# Fitting a nanobody to a PaaI family thioesterase

An arginine sits on a loop of the target, a PaaI family thioesterase from Halobacteriales, beside strands that mix charged side chains with small nonpolar ones. This is the site that the nanobody variants below are modelled against.

Target sequence: MTDANHEFLASHDHLRDLGIELEAQDEGRVRATLAHRDRLTNPGTDSIQGGVVATLLDHAAGAALRTTLEDPLSTPHASTDLNVSYLRPADDDLTAEATVLRVGGSMGVVRVAVTAGKGADERVVAEGRVTLHISRG

Starting nanobody: QVQLQESGGGLVQAGGSLRLSCTTSGFTGIPFIISWFRQAPGEEREFVGRILLTVWSTRYADSVKGRFTISRDNAKNTFYLQMNSLKTEDTAVYYCAAYATDSPGYYWGQGTQVTVSS

Predicted structure:
Amino acid sequence: MTDANHEFLASHDHLRDLGIELEAQDEGRVRATLAHRDRLTNPGTDSIQGGVVATLLDHAAGAALRTTLEDPLSTPHASTDLNVSYLRPADDDLTAEATVLRVGGSMGVVRVAVTAGKGADERVVAEGRVTLHISRG
Amino acid sequence: QVQLQESGGGLVQAGGSLRLSCTTSGFTGIPFIISWFRQAPGEEREFVGRILLTVWSTRYADSVKGRFTISRDNAKNTFYLQMNSLKTEDTAVYYCAAYATDSPGYYWGQGTQVTVSS
């Protein structure tokens, strides 16, 4: 049985074209990745463009919310607010880690941290909060 | 001044447990990452695990997965490394390190010795 987050990614060509992958998921938690590629960077820099970082962040938030929904492919949901703080240049492979803070009847709130690099080189390059509307019928 | 201080190291038999503590002070805000590293004599410093505090996300080296757990006390300025099912290969000086976005790099503690005897 295909889970909702893999089905969602499979049906969204632009997310796959960016190279967004799902690394891990648990209830209310998702880790998504995006490999650093020159074509994603601001011209003349090694920094991934802020809109791409925001796309990864928003995707991870939606994915985390979907793990809390009983039937996510049949329950309309959409981001209504995307708040991103860009803290450092996104100049390495990115990992977005999302945690659901609250899920109610009509909305969810998800917190996301985006890191670049690994081990002693790991840095937080962005963090954000996403509010999503949920249409339960 | 930012300071990190490890404690709780010692001698333990294989199969036993130890809990290391890392007390932090002097940060202007909450650090974003608290990490544990270790270094055996003659070897390079090795990543053990870390917690990403804003989202409470942990990662561990494969060599310690399932045996080691990072946690935090309610006062939020002390972090623990619970080490279970210890092996002689876990013998090392253990360091905690912290990353805050207002600094270009990590802050490091002085280390605490863990010795696992067979």
């Amino acid at each position: 049985m295909t889970d909702a987050n893999h089905e969602f990614l499979a049906s969204h060509d632009h997310l796959r074209d960016l190279g967004i992958e799902l690394e891990a998921q648990d209830e209310g938690r998702v880790r998504a990745t995006l490999a650093h590629r020159d074509r994603l960077t601001n011209p003349g820099t090694d920094s991934i463009q802020g809109g791409v970082v925001a796309t990864l962040l928003d995707h991870a938030a939606g994915a985390a919310l979907r793990t809390t929904l009983e039937d996510p492919l049949s329950t309309p949901h959409a981001s209504t607010d995307l708040n991103v703080s860009y803290l450092r240049p996104a100049d390495d492979d990115l990992t977005a880690e999302a945690t659901v803070l609250r899920v109610g009847g009509s909305m969810g709130v998800v917190r996301v941290a985006v890191t670049a690099g690994k081990g002693a080189d790991e840095r937080v390059v962005a963090e954000g909060r996403v509010t999503l509307h949920i249409s339960r019928g | 001044q930012v300071q990190l201080q490890e404690s709780g190291g010692g001698l333990v038999q294989a199969g036993g447990s130890l809990r290391l503590s890392c007390t932090t002070s002097g940060f202007t805000g909450i650090p974003f990452i608290i990490s544990w590293f270790r270094q055996a004599p003659g070897e390079e410093r090795e990543f053990v695990g870390r917690i990403l505090l804003t989202v409470w996300s942990t990662r561990y080296a494969d060599s310690v997965k399932g045996r080691f757990t990072i946690s935090r006390d309610n006062a939020k300025n002390t972090f623990y490394l619970q080490m279970n099912s210890l092996k002689t290969e876990d013998t090392a000086v253990y360091y905690c390190a912290a990353y805050a976005t207002d600094s270009p790099g990590y802050y490091w503690g002085q280390g605490t010795q863990v010795t696992v005897s067979s």

All structures and effects on binding described here come from a structure prediction model, not from experiments. Residues are numbered sequentially along each chain, without an antibody numbering scheme.

At the start, the binder's CDR2 lies against the strands, its CDR3 reaches the loop arginine, Arg88, and its CDR1 rests on target Leu87, Glu122 and Val124. Each step mutates the working design, the best variant so far, and is compared with it.

## Step 1: Tyr99→Pro

Problem. What does Tyr99→Pro in the binder's CDR3 do?

Solution. It is predicted to impair binding severely, so tyrosine stays. Tyr99 hydrogen-bonds to target Arg88 and lies against Arg88, Arg123 and Val124, whereas the proline variant cannot be placed reliably. Proline lacks a polar side chain and restricts the backbone, and either could be responsible.

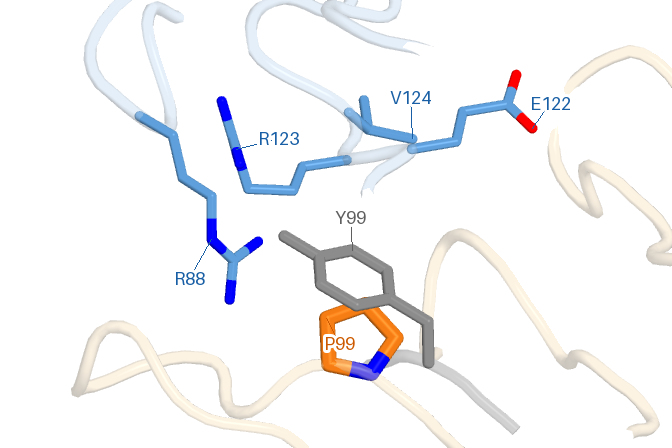
Tyr99→Pro, with the old side chain gray, the new one orange, and target Arg88, Glu122, Arg123 and Val124 blue. Here and below, any dashes link polar atoms that lie close in one sampled model; some don't hold up in repeat predictions, and the text doesn't count them.

## Step 2: Val55→Met

Problem. How does the binder fare with Val55→Met in CDR2?

Solution. The mutation is predicted to impair binding greatly and is dropped. Val55 nestles against target Arg111, Val112 and Ala113 while its backbone hydrogen-bonds to Arg29 and Thr99. With methionine, no dependable complex emerges. The longer side chain may not fit where the backbone approaches so closely.

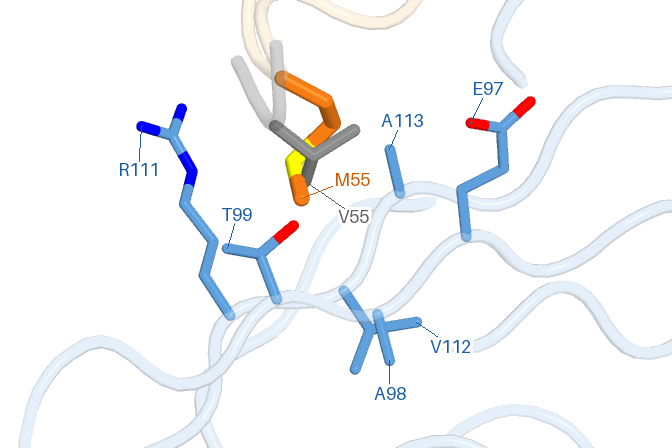
Val55→Met among target Glu97, Thr99, Arg111, Val112 and Ala113.

## Step 3: Asp102→Glu

Problem. What follows from Asp102→Glu in CDR3?

Solution. This change is predicted to impair binding sharply, so aspartate remains. Asp102 has no lasting contact with the target, yet the glutamate variant has no convincing placement. The contacts do not explain this, though an effect on loop shape is possible.

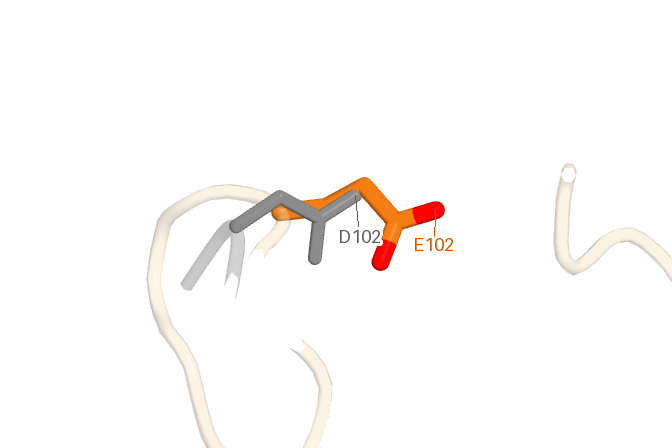
Asp102→Glu, with no target residue near enough to draw.

## Step 4: Thr54→Ser and Pro104→Asp

Problem. What happens when Thr54→Ser in CDR2 accompanies Pro104→Asp in CDR3?

Solution. Together they are predicted to improve binding, and both enter the working design. Thr54 only grazes target Arg111, Ala113 and Glu127, while Ser54 hydrogen-bonds to Glu127. Pro104 hardly reaches target Arg88, while Asp104 forms a salt bridge with it, although binder Tyr99 stops packing against that arginine. Each mutation gives a charged target residue a suitable partner, and neither can be credited alone.

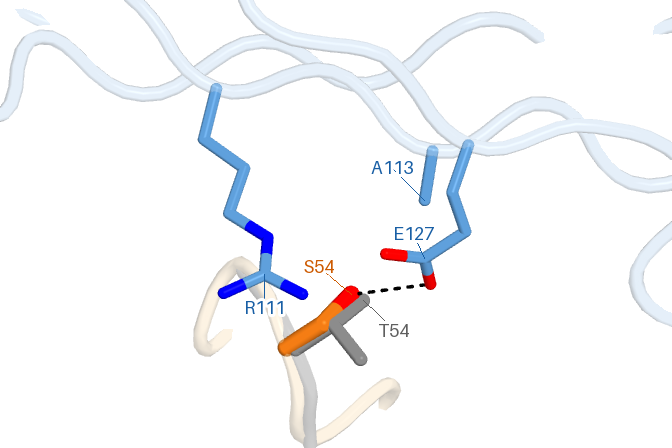
Thr54→Ser beside target Arg111, Ala113 and Glu127.

## Step 5: Ser54→Asp and Arg59→Leu

Problem. How do Ser54→Asp and Arg59→Leu, both in CDR2, affect the design?

Solution. The pair is predicted to impair binding and is not kept. Asp54 replaces the hydrogen bond to target Glu127 with two negative charges close together. Arg59 forms a salt bridge with target Glu23 and lies along Arg31 despite their like charges, but Leu59 merely brushes Arg31. Binder Arg50 also ends up near Arg31, and binder Leu52 loses its contact with target Ala113. Repulsion and lost contacts may both contribute.

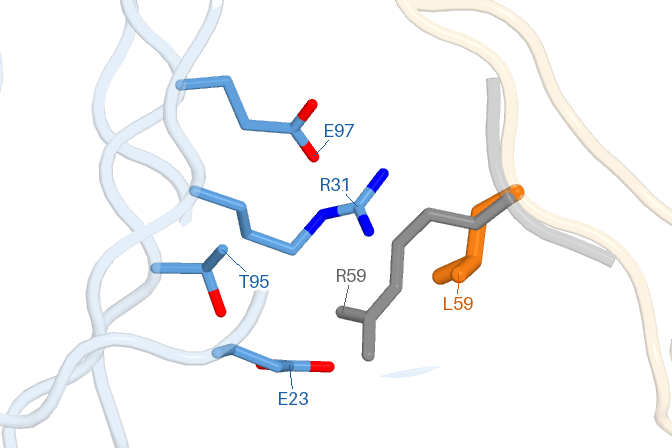
Arg59→Leu with target Glu23, Arg31, Thr95 and Glu97.

## Step 6: Ser103→Asn

Problem. What is the effect of Ser103→Asn in CDR3?

Solution. Asparagine is predicted to improve binding and is carried forward. Both residues hydrogen-bond to target Arg88 through the backbone, so the contacts leave the gain unexplained.

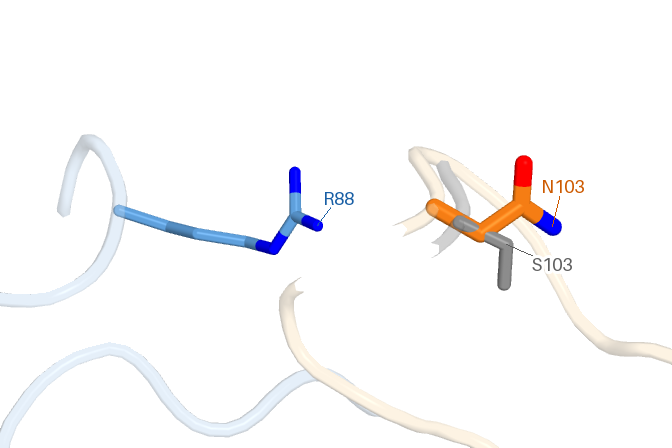
Ser103→Asn next to target Arg88.

## Step 7: Ser57→Lys

Problem. How does the design respond to Ser57→Lys in CDR2?

Solution. Lysine is predicted to impair binding heavily, and serine is retained. Ser57 hydrogen-bonds to target Glu97, but the lysine variant finds no trustworthy position on the target. Although its charge complements glutamate, lysine is probably too long for this spot, and target Arg29 and Arg31 nearby could repel it.

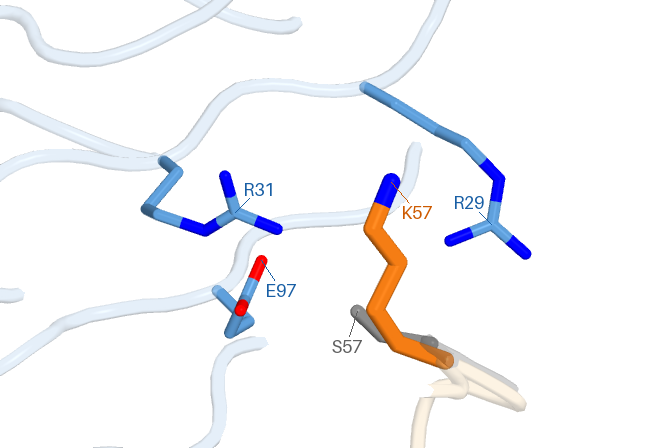
Ser57→Lys with target Arg29, Arg31 and Glu97.

## Step 8: Tyr99→Pro

Problem. With Asn103 and Asp104 now in CDR3, what does Tyr99→Pro do?

Solution. Again it is predicted to impair binding severely and is set aside. Proline still touches target Arg123 but loses tyrosine's contacts with Arg88 and Val124. A backbone hydrogen bond to Arg88 passes from binder Thr101 to Ala100, and binder Ile33 and Arg50 gain packing against target Arg123 and Glu122, respectively. These gains apparently cannot offset a missing polar side chain or a constrained backbone.

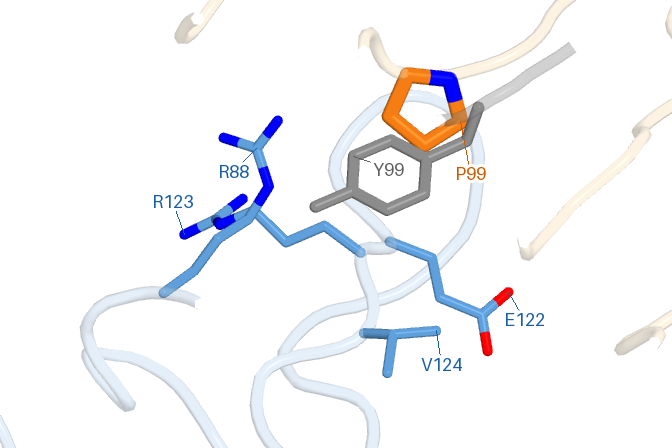
Tyr99→Pro near target Arg88, Glu122, Arg123 and Val124.

## Step 9: Thr58→Ile

Problem. What comes of Thr58→Ile in CDR2?

Solution. Binding is predicted to stay about the same, and the working design keeps threonine. Thr58 only skims target Arg31, and isoleucine makes no persistent contact. The salt bridge from binder Arg59 to target Glu23 also disappears, which suggests that this bridge is not essential.

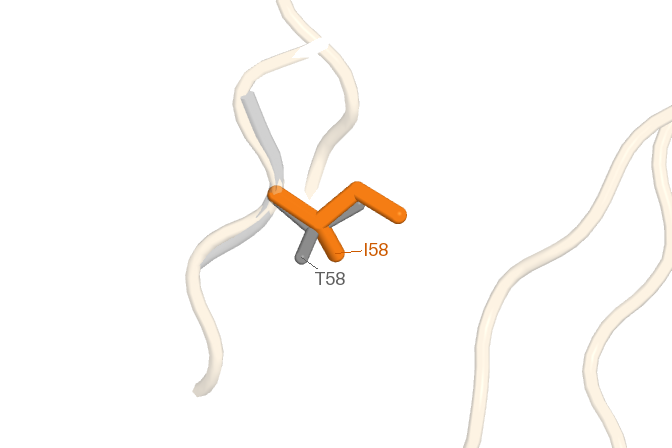
Thr58→Ile, with no target residue close enough to show.

## Step 10: Asn103→Leu and Tyr106→Phe

Problem. What results from combining Asn103→Leu and Tyr106→Phe in CDR3?

Solution. The combination is predicted to impair binding greatly, so neither is adopted. Asn103 makes a backbone hydrogen bond to target Arg88, while Tyr106 rests on target Ala120 and hydrogen-bonds to the backbone of Glu122. The double mutant's placement is too uncertain to read contacts from. Losing the tyrosine hydroxyl may matter, but so may a nonpolar residue at 103.

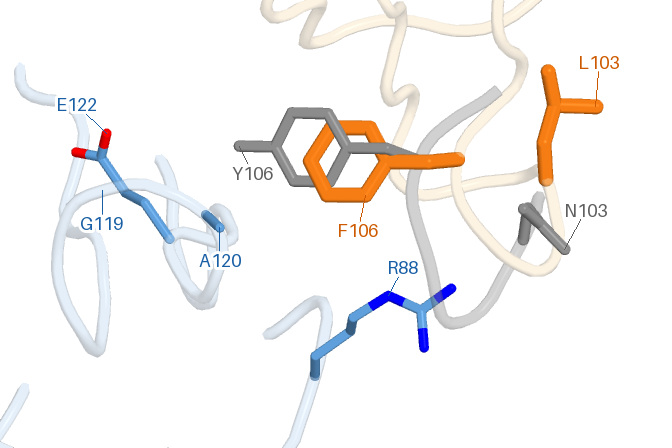
Asn103→Leu and Tyr106→Phe with target Arg88, Gly119, Ala120 and Glu122.

## Step 11: Phe32→Leu

Problem. How does Phe32→Leu in CDR1 turn out?

Solution. Leucine is predicted to improve binding and joins the working design. Phe32 touches target Leu87 and Val124, whereas Leu32 touches only Val124, and binder Tyr99 loses its own contact with Val124. Fewer contacts do not explain a gain, though the smaller side chain may settle more easily.

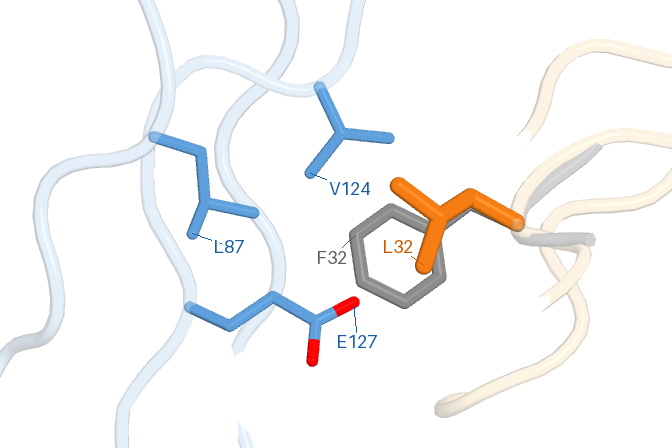
Phe32→Leu beside target Leu87, Val124 and Glu127.

## Step 12: Leu52→Tyr

Problem. What does Leu52→Tyr in CDR2 bring?

Solution. Tyrosine is predicted to impair binding by a wide margin, so leucine stays. Leu52 sits against target Glu97, Ala113 and Thr115, and the tyrosine variant yields no credible complex. A large, rigid ring probably crowds this patch of the strands.

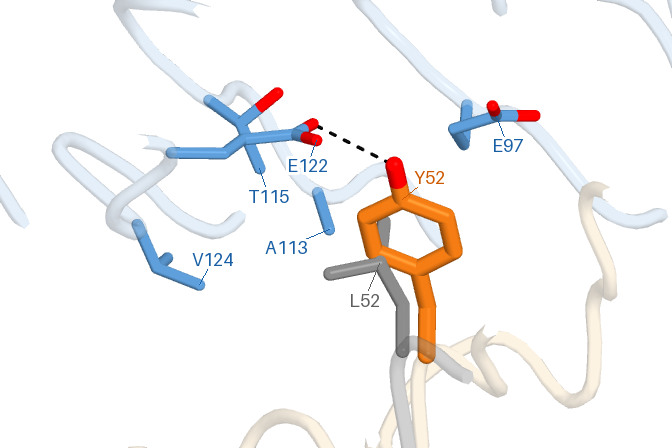
Leu52→Tyr among target Glu97, Ala113, Thr115, Glu122 and Val124.

## Step 13: Leu32→His and Arg59→Glu

Problem. What is the joint effect of Leu32→His in CDR1 and Arg59→Glu in CDR2?

Solution. They are predicted to impair binding strongly and are discarded. His32 keeps the contact with target Val124. Glu59, however, gives up arginine's contacts with target Glu23 and Arg31 and puts a negative charge near Glu23, Glu97 and Glu122. At target Arg88, binder Asn103 loses its backbone hydrogen bond while Asp104 gains packing. Repulsion is a plausible cause, but histidine's share cannot be separated out.

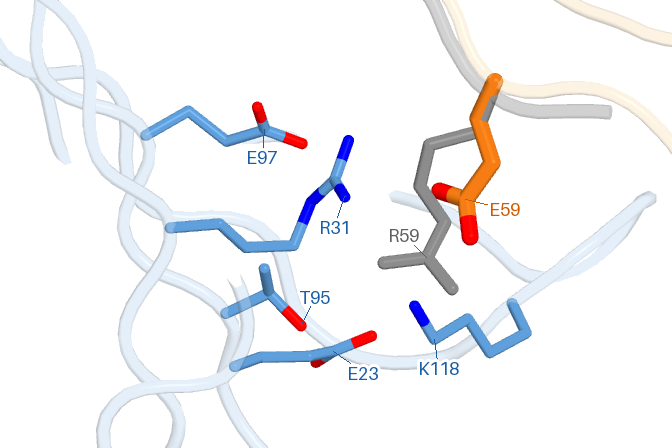
Arg59→Glu with target Glu23, Arg31, Thr95, Glu97 and Lys118.

## Step 14: Tyr106→Ser

Problem. Where does Tyr106→Ser in CDR3 leave the design?

Solution. Serine is predicted to impair binding and is not carried forward. Tyrosine's packing against target Ala120 and its hydrogen bond to the Glu122 backbone both vanish. Serine also has a hydroxyl, but it seems too short to reach this loop.

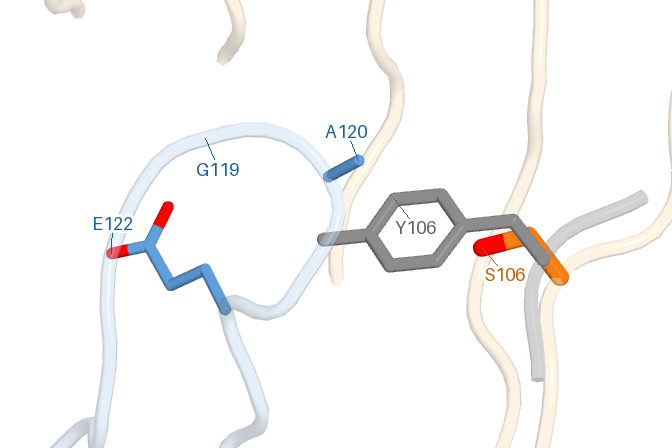
Tyr106→Ser by target Gly119, Ala120 and Glu122.

## Step 15: Tyr99→Asp

Problem. What happens with Tyr99→Asp in CDR3?

Solution. The mutation is predicted to leave binding roughly unchanged, and tyrosine stays. A salt bridge to target Arg88 replaces tyrosine's hydrogen bond to Arg88 and its packing against Arg123. Binder Ile33 now touches Arg123, binder Ala100 gains a backbone hydrogen bond to Arg88, and binder Ser57 loses its packing against target Glu97. The ring thus appears dispensable when another polar group engages Arg88.

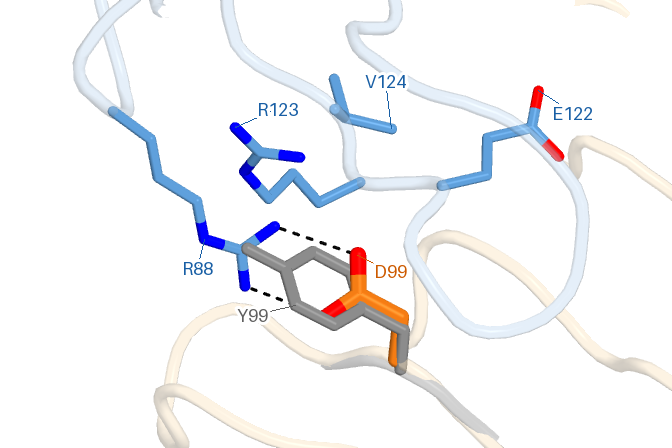
Tyr99→Asp with target Arg88, Glu122, Arg123 and Val124.

## The design with Phe32→Leu, Thr54→Ser, Ser103→Asn and Pro104→Asp

The best variant is the working design from step 11. Together, its four mutations are predicted to improve binding greatly over the start, with moderate confidence in the modelled interface.

Final nanobody: QVQLQESGGGLVQAGGSLRLSCTTSGFTGIPLIISWFRQAPGEEREFVGRILLSVWSTRYADSVKGRFTISRDNAKNTFYLQMNSLKTEDTAVYYCAAYATDNDGYYWGQGTQVTVSS

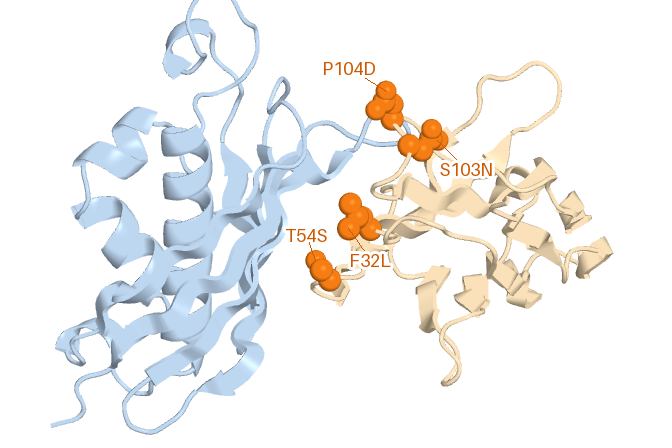
The final complex, with the target pale blue, the binder pale orange and the side chains that differ from the start as orange spheres.

## What this target wants from a binder

Against the target's strands, the predictions favor compact side chains in CDR2. Binder Leu52 and Val55 supply nonpolar packing, while Ser54 and Ser57 offer small hydroxyls to target Glu127 and Glu97. Binder Arg50 pairs with target Glu97 and Glu122, and framework Phe37 and Phe47 cover target Gly119, although none of these three is varied here.

Around target Arg88, the predictions favor a polar CDR3, with tyrosine or aspartate at 99, asparagine at 103 and aspartate at 104, the last assessed only alongside Ser54. They also favor keeping binder Asp102, reaching target Ala120 and Glu122 with Tyr106, and placing leucine rather than phenylalanine at 32 against target Val124.

The predictions disfavor proline at binder position 99, glutamate at 102, serine at 106 and the larger residues tried at 52, 55 and 57. With less certainty, because the evidence comes from paired mutations, they also disfavor stripping the polar groups from 103 and 106, and placing acidic residues at 54 or 59 near the target's glutamates.